# Nanobody variants against a Sphingobacteriaceae NAD(P)H dehydrogenase (quinone)

Target, NAD(P)H dehydrogenase (quinone): MEKKNILVINGHPDKESFNQLIADRYIDTAVSFGANVRSLMLGELDFDPNLKYGYRKRMELEPDLLMALDNILWSDHLVWVHPLWWWSYPAVMKGFIDRLFLPTIAFESREDGSYNKLFSGRTARIICTADTSEEDYIEQYKGSAFLQLKEGTLEFCGITPVYTTYLSPIYQVGKERLDHYLEIVSKTAEEDIHRLNMSK

Starting binder, a 119-residue nanobody (VHH): QVQLQESGGGLVQPGGSLRLSCAASGFTFRIIESYWVRQAPEKGLEWVSTIFWRDGSIYYKDSVKGRFTVSRDNAKNTLYLQMNSLKPEDAAQYYCATLAIGKRLGLYRGQGTQVTVSS

In silico complex, binder last:
Amino acid sequence: MEKKNILVINGHPDKESFNQLIADRYIDTAVSFGANVRSLMLGELDFDPNLKYGYRKRMELEPDLLMALDNILWSDHLVWVHPLWWWSYPAVMKGFIDRLFLPTIAFESREDGSYNKLFSGRTARIICTADTSEEDYIEQYKGSAFLQLKEGTLEFCGITPVYTTYLSPIYQVGKERLDHYLEIVSKTAEEDIHRLNMSK
Amino acid sequence: QVQLQESGGGLVQPGGSLRLSCAASGFTFRIIESYWVRQAPEKGLEWVSTIFWRDGSIYYKDSVKGRFTVSRDNAKNTLYLQMNSLKPEDAAQYYCATLAIGKRLGLYRGQGTQVTVSS
Repeated sequence: MEKKNILVINGHPDKESFNQLIADRYIDTAVSFGANVRSLMLGELDFDPNLKYGYRKRMELEPDLLMALDNILWSDHLVWVHPLWWWSYPAVMKGFIDRLFLPTIAFESREDGSYNKLFSGRTARIICTADTSEEDYIEQYKGSAFLQLKEGTLEFCGITPVYTTYLSPIYQVGKERLDHYLEIVSKTAEEDIHRLNMSK
Repeated sequence: QVQLQESGGGLVQPGGSLRLSCAASGFTFRIIESYWVRQAPEKGLEWVSTIFWRDGSIYYKDSVKGRFTVSRDNAKNTLYLQMNSLKPEDAAQYYCATLAIGKRLGLYRGQGTQVTVSS
């Protein structure tokens, strides 16, 4: 029996947010079902979120970004927890992606114009919190954060399948509703571990 | 599997020099980027230098520019760190971390090599 390696990434800059409770619940459940779990709180990492020179000149990876890369390469399954801010994810999370998901690290070009996907062999789940209903998010805004993160970033770099969980509303809801969301997160973590164990 | 071996550490006087080596071995791999990092007692990991193997670009932490030089021997898959004008603050365990692709992408490092500067 080989344990699965799970990396839980909280993309919310505030460690006291409900997103941190979601991350904690996923971690606790995954551990209880026998996974090895590591976590990243992006708001606590010490790195420059600005890709100052674009692709003209490579910035060095700070130690916290090297640690994050090591965790990604260690993982079999990544969990991204983030709020839906401006139909996307928080600036610190975008900065993390910009600074780490670089050519030669996450993907590389081939001579024929195709790409080697350097994070292949991994799956992911996105847990997105929002106030807008899932129906409106998909219908009116085309699931834009998922298009960016799931398809444009994770799957482009070889992390697939990517599963999504959308929890809304979260603003000013009662404790009973928040507890229900945490139950969904626990069930979701159990399903992910079960699937990972069966797919060996 | 890629394995890394740092070597060349030792005891030197302030103003002295050392040359560290980081030899990569294993089956069928291509080195993409390498990093020199260091850790002094009771301190966090500190970045020192990055080399991009494809184009040879090298970047240094400001406090070591002009004193440290990174070089490589592609035939031996070995990275070097020439450290001149050593200061007490340079004393640390030095690690070479290497991003390489063989069967799949991996970030590898060795056990490190100790640099001690007596003052």

The site on the target was made mostly of loops, including a charged stretch at K57, R58 and E60 and a patch around T104, I105 and L118. A strand supplied E108, and a helical face supplied P63, L66, L69, D70 and L73. The starting nanobody met this surface with all three CDRs and with framework residues L45 and W47.

All structures and binding changes here were computed by structure prediction, and none was measured. Each trial mutated the baseline, meaning the best binder up to that point. Numbering is sequential along each chain and follows no antibody scheme.

## Trial 1

Predicted affinity fell sharply from the baseline after two mutations, Y to W at position 59 and L to P at position 99. In CDR2, Y59 had rested against target K57, and in CDR3, L99 had lain against target L69 and I105. The variant could not be placed reliably on the target. Proline may have distorted CDR3, but its effect was not separated from that of the tryptophan. Neither mutation was kept.

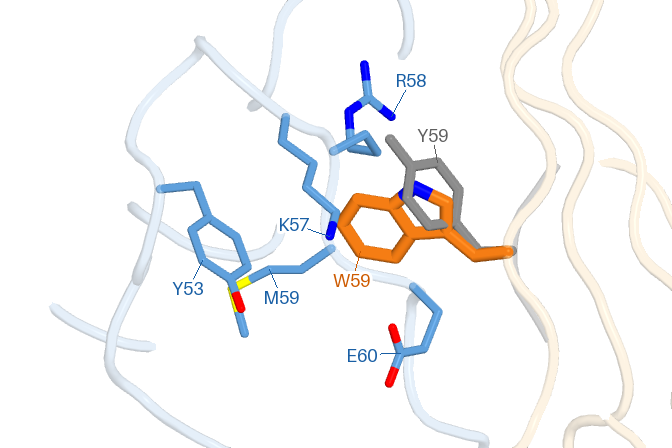
Y to W at position 59, overlaid on the earlier pose near target K57 and R58, with the old side chain gray, the new one orange and target residues blue. Throughout, dashed lines are the polar contacts of just the one model drawn; the description keeps to bonds found in a majority of the models.

## Trial 2

The binder with Y to W at position 59 and L to K at position 107 was a far weaker predicted hit than the baseline. Binder Y59 had contacted target K57, and L107 in CDR3 had leaned on target D70. A lysine might in principle pair with that aspartate, but no trustworthy complex emerged. Either mutation could have been responsible, and both were dropped.

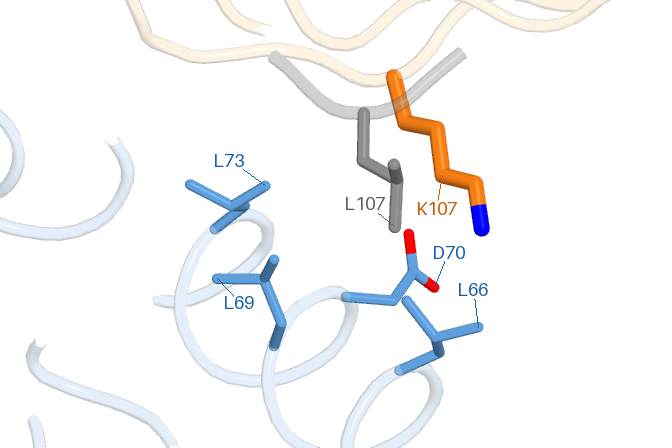
L to K at position 107, with target L66, L69, D70 and L73.

## Trial 3

This trial evaluated I to L at position 32 and I to L at position 101, and the result was predicted to bind more tightly than the baseline. In CDR3, I101 had only grazed target E108 and L118, whereas L101 settled against L118. In CDR1, I32 had pressed on target T104, whereas L32 brushed T104, E108 and L118. Leucine branches farther from the backbone than isoleucine, which may have suited this patch. The two mutations entered the baseline together, their separate contributions unknown.

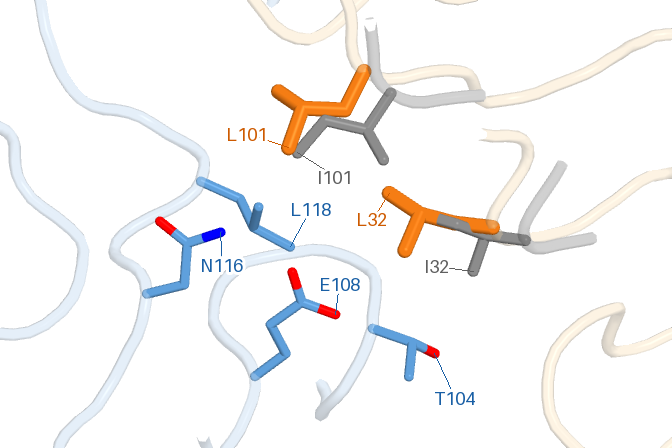
I to L at positions 32 and 101, with target T104, E108, N116 and L118.

## Trial 4

Computed affinity stayed near the baseline's after R to S at position 54. This CDR2 arginine had made only glancing contact with target S109, and the serine had no consistent partner. The long, charged side chain apparently added little. The baseline was unchanged.

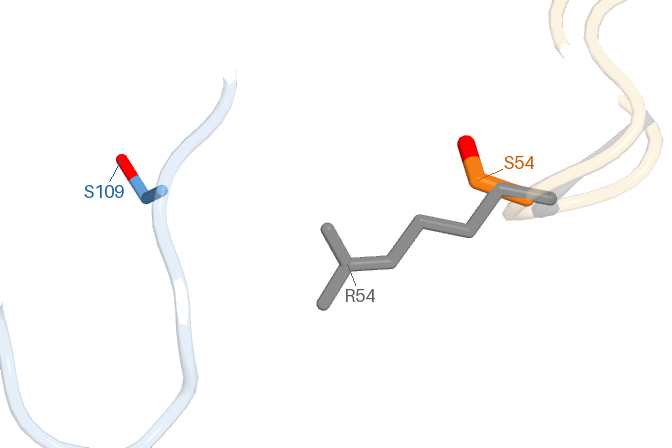
R to S at position 54, with target S109.

## Trial 5

With L to P at position 32 and I to T at position 58, the binder was modelled as a much weaker hit than the baseline. Binder L32 had lightly touched target T104, E108 and L118, while I58 in CDR2 had no lasting contact. The variant's placement was uncertain. Proline could have bent CDR1, or the polar threonine could have unsettled the nanobody's own packing. Both were discarded.

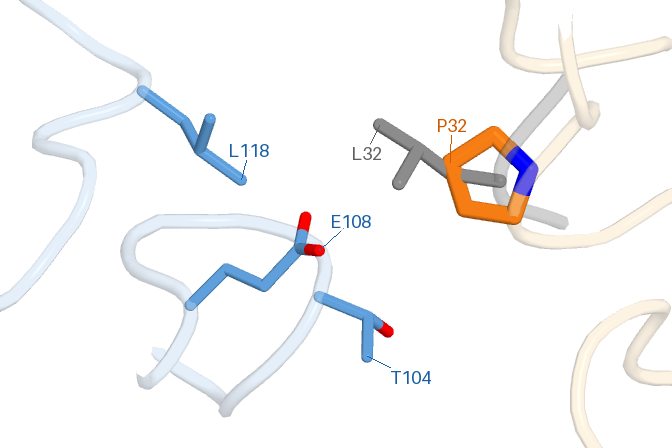
L to P at position 32, with target T104, E108 and L118.

## Trial 6

The mutation under test was R to Y at position 104, and it gave a far looser predicted binder than the baseline. This CDR3 arginine had formed a salt bridge with target D76 and a hydrogen bond to the backbone of target S75, despite lying near the like charge of target R122. Tyrosine yielded no dependable binding mode. The arginine's polar contacts probably outweighed any repulsion, and it was retained.

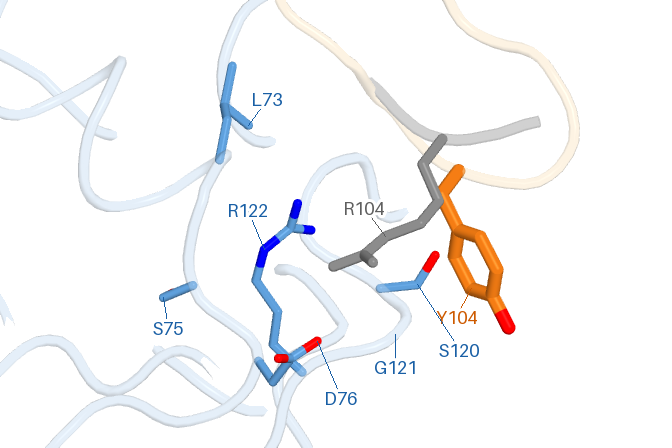
R to Y at position 104, with target S75, D76 and R122.

## Trial 7

Following E to D at position 33 and L to K at position 105, expected affinity dropped far below the baseline's. In CDR1, E33 had made a salt bridge with target R58 and a hydrogen bond to target T104. In CDR3, L105 had nestled among target L73, L118 and F119. No convincing complex was obtained. Shortening the acid and putting a charge into a hydrophobic patch were both plausible causes, and neither mutation was carried forward.

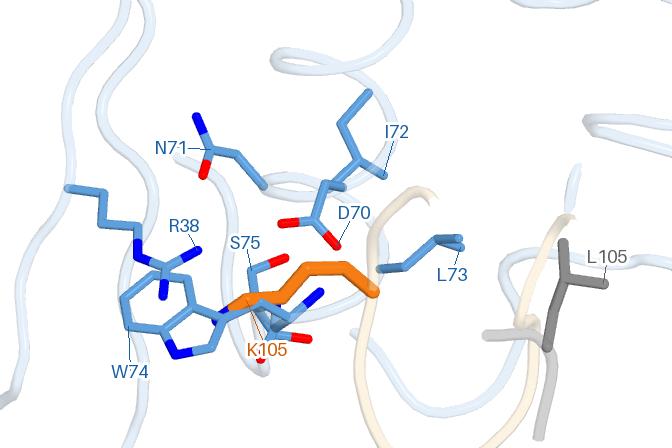
L to K at position 105, overlaid on the earlier pose near target D70, L73 and W74.

## Trial 8

The binder carrying L to I at position 105 and G to I at position 106 was predicted to be a much weaker hit than the baseline. Binder L105 had sat against target L73, L118 and F119, with binder G106 just reaching L73. The variant's position on the target was unresolved. Adjacent β-branched residues may have restricted a CDR3 conformation that leucine and glycine allowed. The baseline stood.

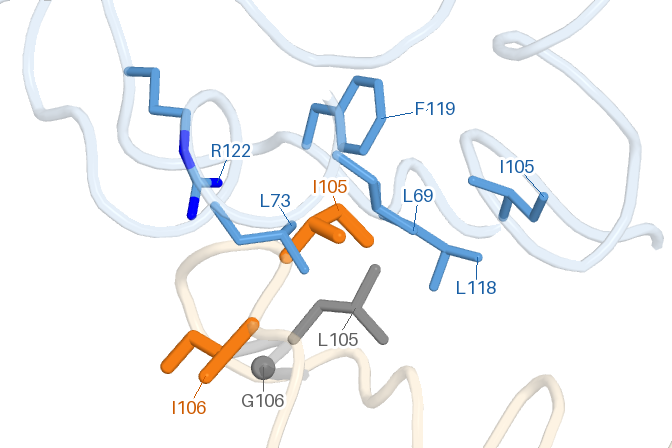
L to I at position 105 and G to I at position 106, overlaid on the earlier pose near target L73, L118 and F119.

## Trial 9

Here the mutations were F to Q at position 52 and R to S at position 54, and the resulting binder was modelled as tighter than the baseline. In CDR2, F52 had lain against target R58, while Q52 instead hydrogen-bonded to target T104. Binder position 54 exchanged a faint contact with target S109 for one with T104. Since the serine alone had changed little in trial 4, glutamine was the likelier source of the gain. Both joined the baseline.

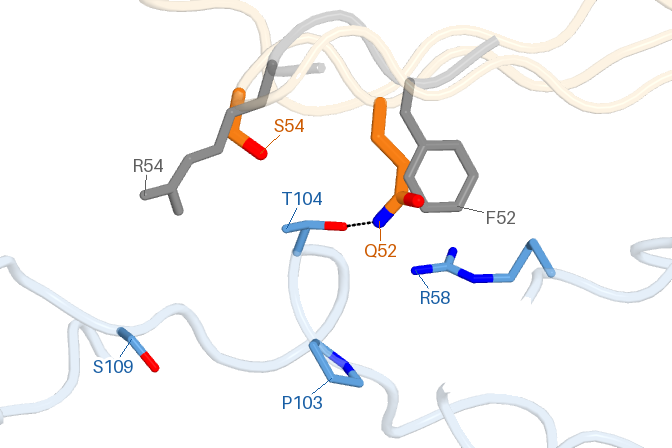
F to Q at position 52 and R to S at position 54, with target R58, T104 and S109.

## Trial 10

Relative to the baseline, predicted affinity decreased with Y to E at position 59 and G to Y at position 106. Binder E59 lay against target K57 and R58 as the tyrosine had, with no salt bridge despite the complementary charges. Binder Y106, like the glycine, only skimmed target L73. The contacts did not explain the loss, and the pair was dropped.

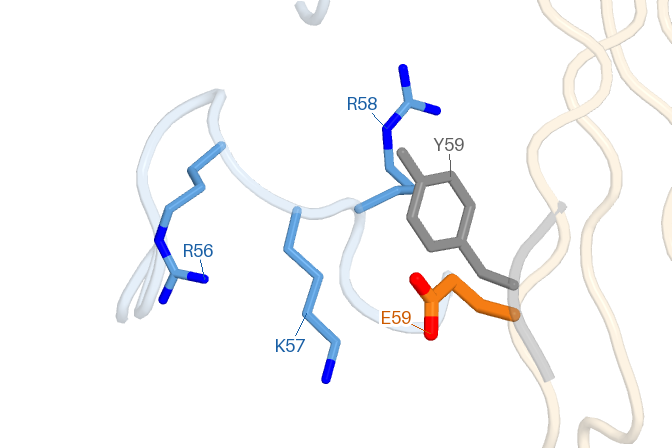
Y to E at position 59, with target R56, K57 and R58.

## Trial 11

The binder with only L to P at position 32 was a far weaker computed hit than the baseline. By now L32 was seated against target L118, and the proline variant could not be positioned with confidence. Proline lacks a backbone NH and constrains the chain, so it probably disturbed CDR1 as well as removing leucine's reach. This mutation alone could have accounted for trial 5. Leucine stayed.

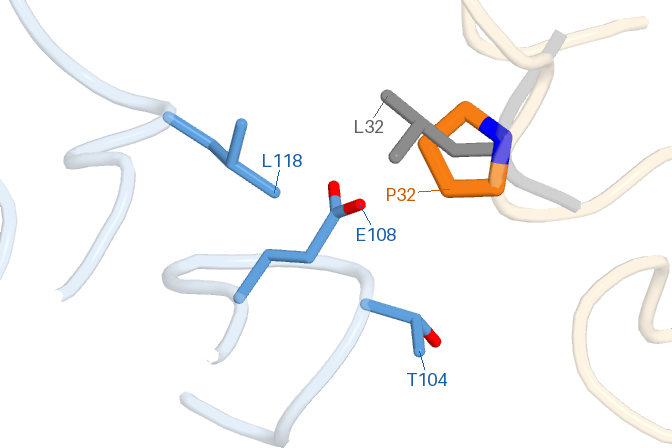
L to P at position 32, with target T104, E108 and L118.

## Trial 12

This trial tested E to D at position 33, giving a binder expected to be much looser than the baseline. Binder E33 had paired with target R58 while both hydrogen-bonding to and resting on target T104. Aspartate produced no reliable complex. It has the same charge but is one methylene shorter, which suggested that reach was critical here. Glutamate was retained.

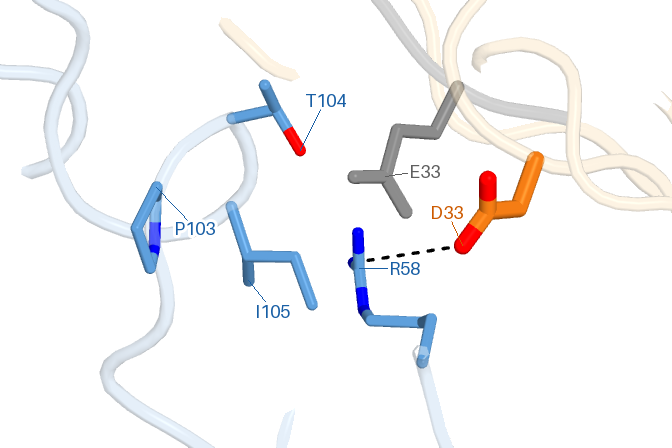
E to D at position 33, with target R58, T104 and I105.

## Trial 13

Modelled affinity declined steeply from the baseline after L to W at position 32 and Y to W at position 59. Binder W32 kept leucine's contact with target L118 and added packing and a hydrogen bond with target E108. Binder W59 held on to target R58 but lost K57. Elsewhere, binder R104 gained a hydrogen bond to the backbone of target L73, and binder L105 lost target F119. The bulky rings may have shifted the nanobody at a cost the new contacts could not repay. Neither was kept.

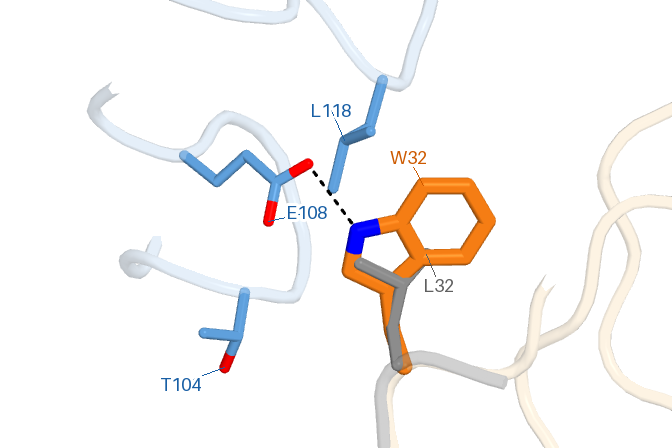
L to W at position 32, with target T104, E108 and L118.

## Trial 14

With K to E at position 103, the binder was predicted to be a hit comparable to the baseline. Neither side chain at this CDR3 position engaged the target consistently, which probably explained why reversing the charge mattered so little. The baseline kept its lysine.

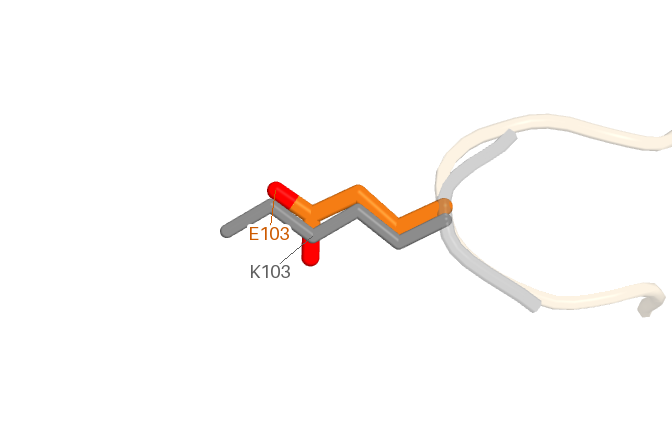
K to E at position 103, with no target residue close enough to be drawn.

## Trial 15

Under evaluation were Q to S at position 52 and G to R at position 106, which gave a looser predicted binder than the baseline. Binder S52 lost glutamine's hydrogen bond to target T104 and found no steady replacement. Binder R106 touched target L73 only marginally, as glycine had. Serine may have been too short, although a cost from replacing the glycine could not be excluded. Both mutations were set aside.

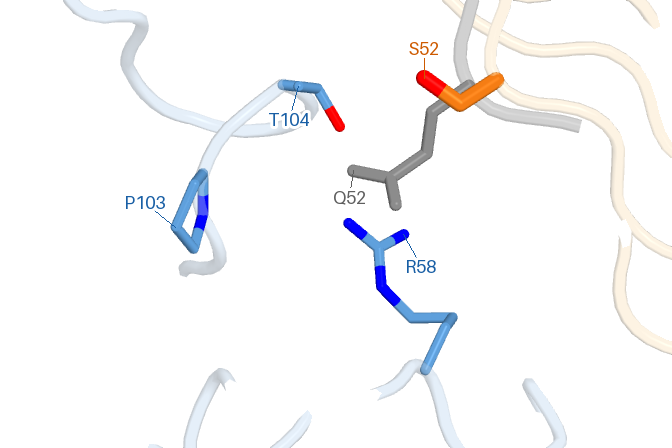
Q to S at position 52, with target R58, P103 and T104.

## Trial 16

Predicted affinity rose above the baseline's following Q to I at position 52. Isoleucine gave up the hydrogen bond to target T104 but fitted against both T104 and R58, and binder E33 gained contact with target I105. Arginine and threonine both offer nonpolar carbon surface, and a compact, branched side chain seemed to match it better than the phenylalanine, glutamine or serine seen earlier. I52 became part of the baseline.

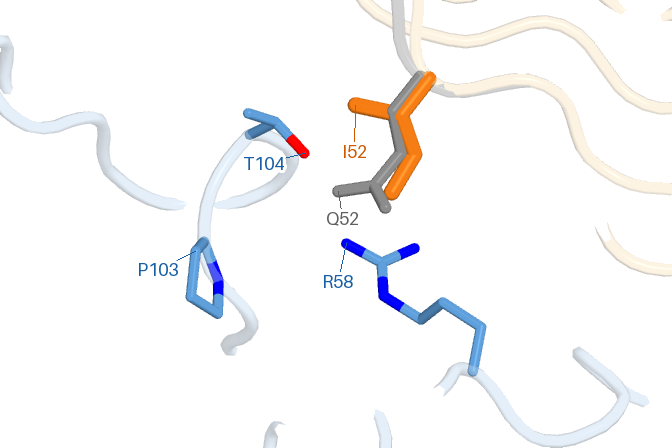
Q to I at position 52, with target R58, P103 and T104.

## Trial 17

The binder with L to Y at position 99 was computed to be a far weaker hit than the baseline. Binder L99 had rested on target I105. Tyrosine kept that contact, reached target L69 and L73, and hydrogen-bonded to the I105 backbone. However, binder L105 lost target F119, as in trial 13, so the larger ring may have pushed CDR3 out of its seat. Leucine was kept.

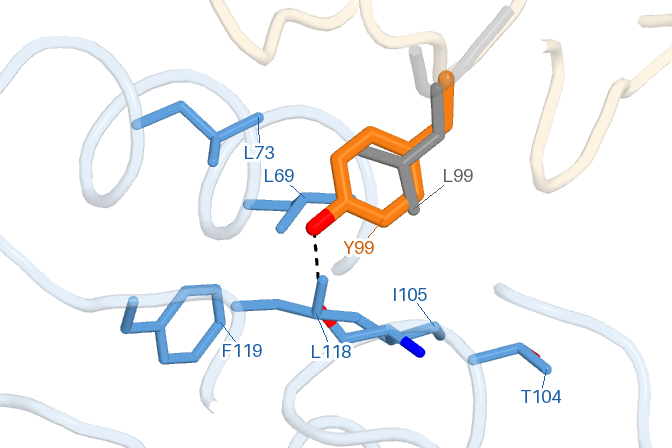
L to Y at position 99, with target L69, L73, I105 and F119.

## Trial 18

This trial combined F to P at position 29 with L to K at position 32, and the result was modelled as a looser binder than the baseline. Position 29 in CDR1 had no stable target contact before or after. Binder K32 traded leucine's contact with target L118 for packing and a salt bridge with target E108, while binder R30 lost its own bridge to E108.

Farther away, binder Y35 lost target L66, binder V37 and W47 gained target L66 and L61 respectively, and binder K61 formed a salt bridge with target E60. Lysine may have displaced R30, or proline may have reshaped the loop. Neither was adopted.

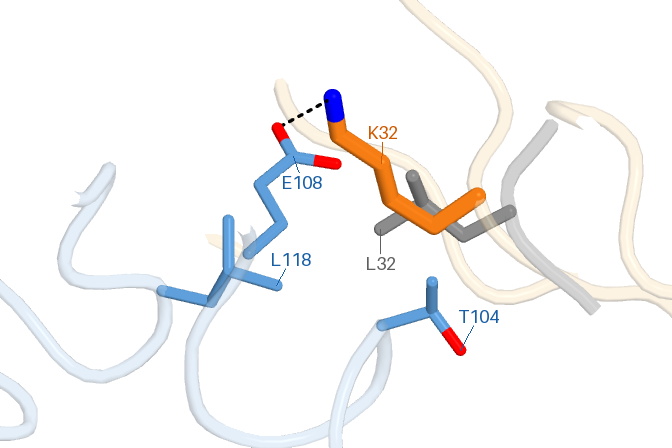
L to K at position 32, with target T104, E108 and L118.

## Final design

The best design came from trial 16 and was predicted to bind far better than the start. It carried I to L at positions 32 and 101, F to I at position 52, and R to S at position 54, and its interface was modelled with confidence.

Final sequence: QVQLQESGGGLVQPGGSLRLSCAASGFTFRILESYWVRQAPEKGLEWVSTIIWSDGSIYYKDSVKGRFTVSRDNAKNTLYLQMNSLKPEDAAQYYCATLALGKRLGLYRGQGTQVTVSS

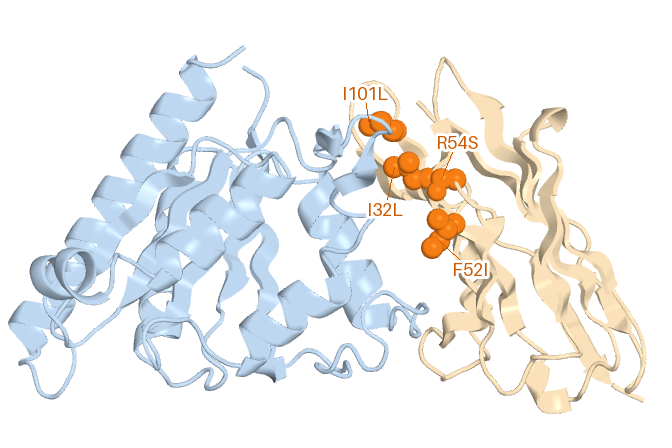
The whole final complex, with the target pale blue, the binder pale orange and the side chains that differ from the start as orange spheres.

## What the predictions favored

The clearest polar requirements were binder E33, long enough to reach target R58 and T104, and binder R104, facing target S75 and D76. The favored hydrophobic side chains were medium-sized and aliphatic: L32 on target L118, I52 on target R58 and T104, and L99 on target I105.

The best design also kept L105 among target L73, L118 and F119, Y59 on target K57 and R58, and L107 on target D70, along with L101 and G106. These binder positions were only mutated in pairs, so their individual preferences were less certain. Binder R30, Y35, L45 and W47 contacted the target but were never varied, while positions 54 and 103 tolerated the mutations tried.

The predictions argued against proline at binder position 32, a shorter acid at 33, and tyrosine at 99 or 104. They also suggested caution with larger aromatic rings, since variants that gained contacts this way while parting binder L105 from target F119 fared much worse. Overall, they favored snug aliphatic packing that left the existing salt bridges in place.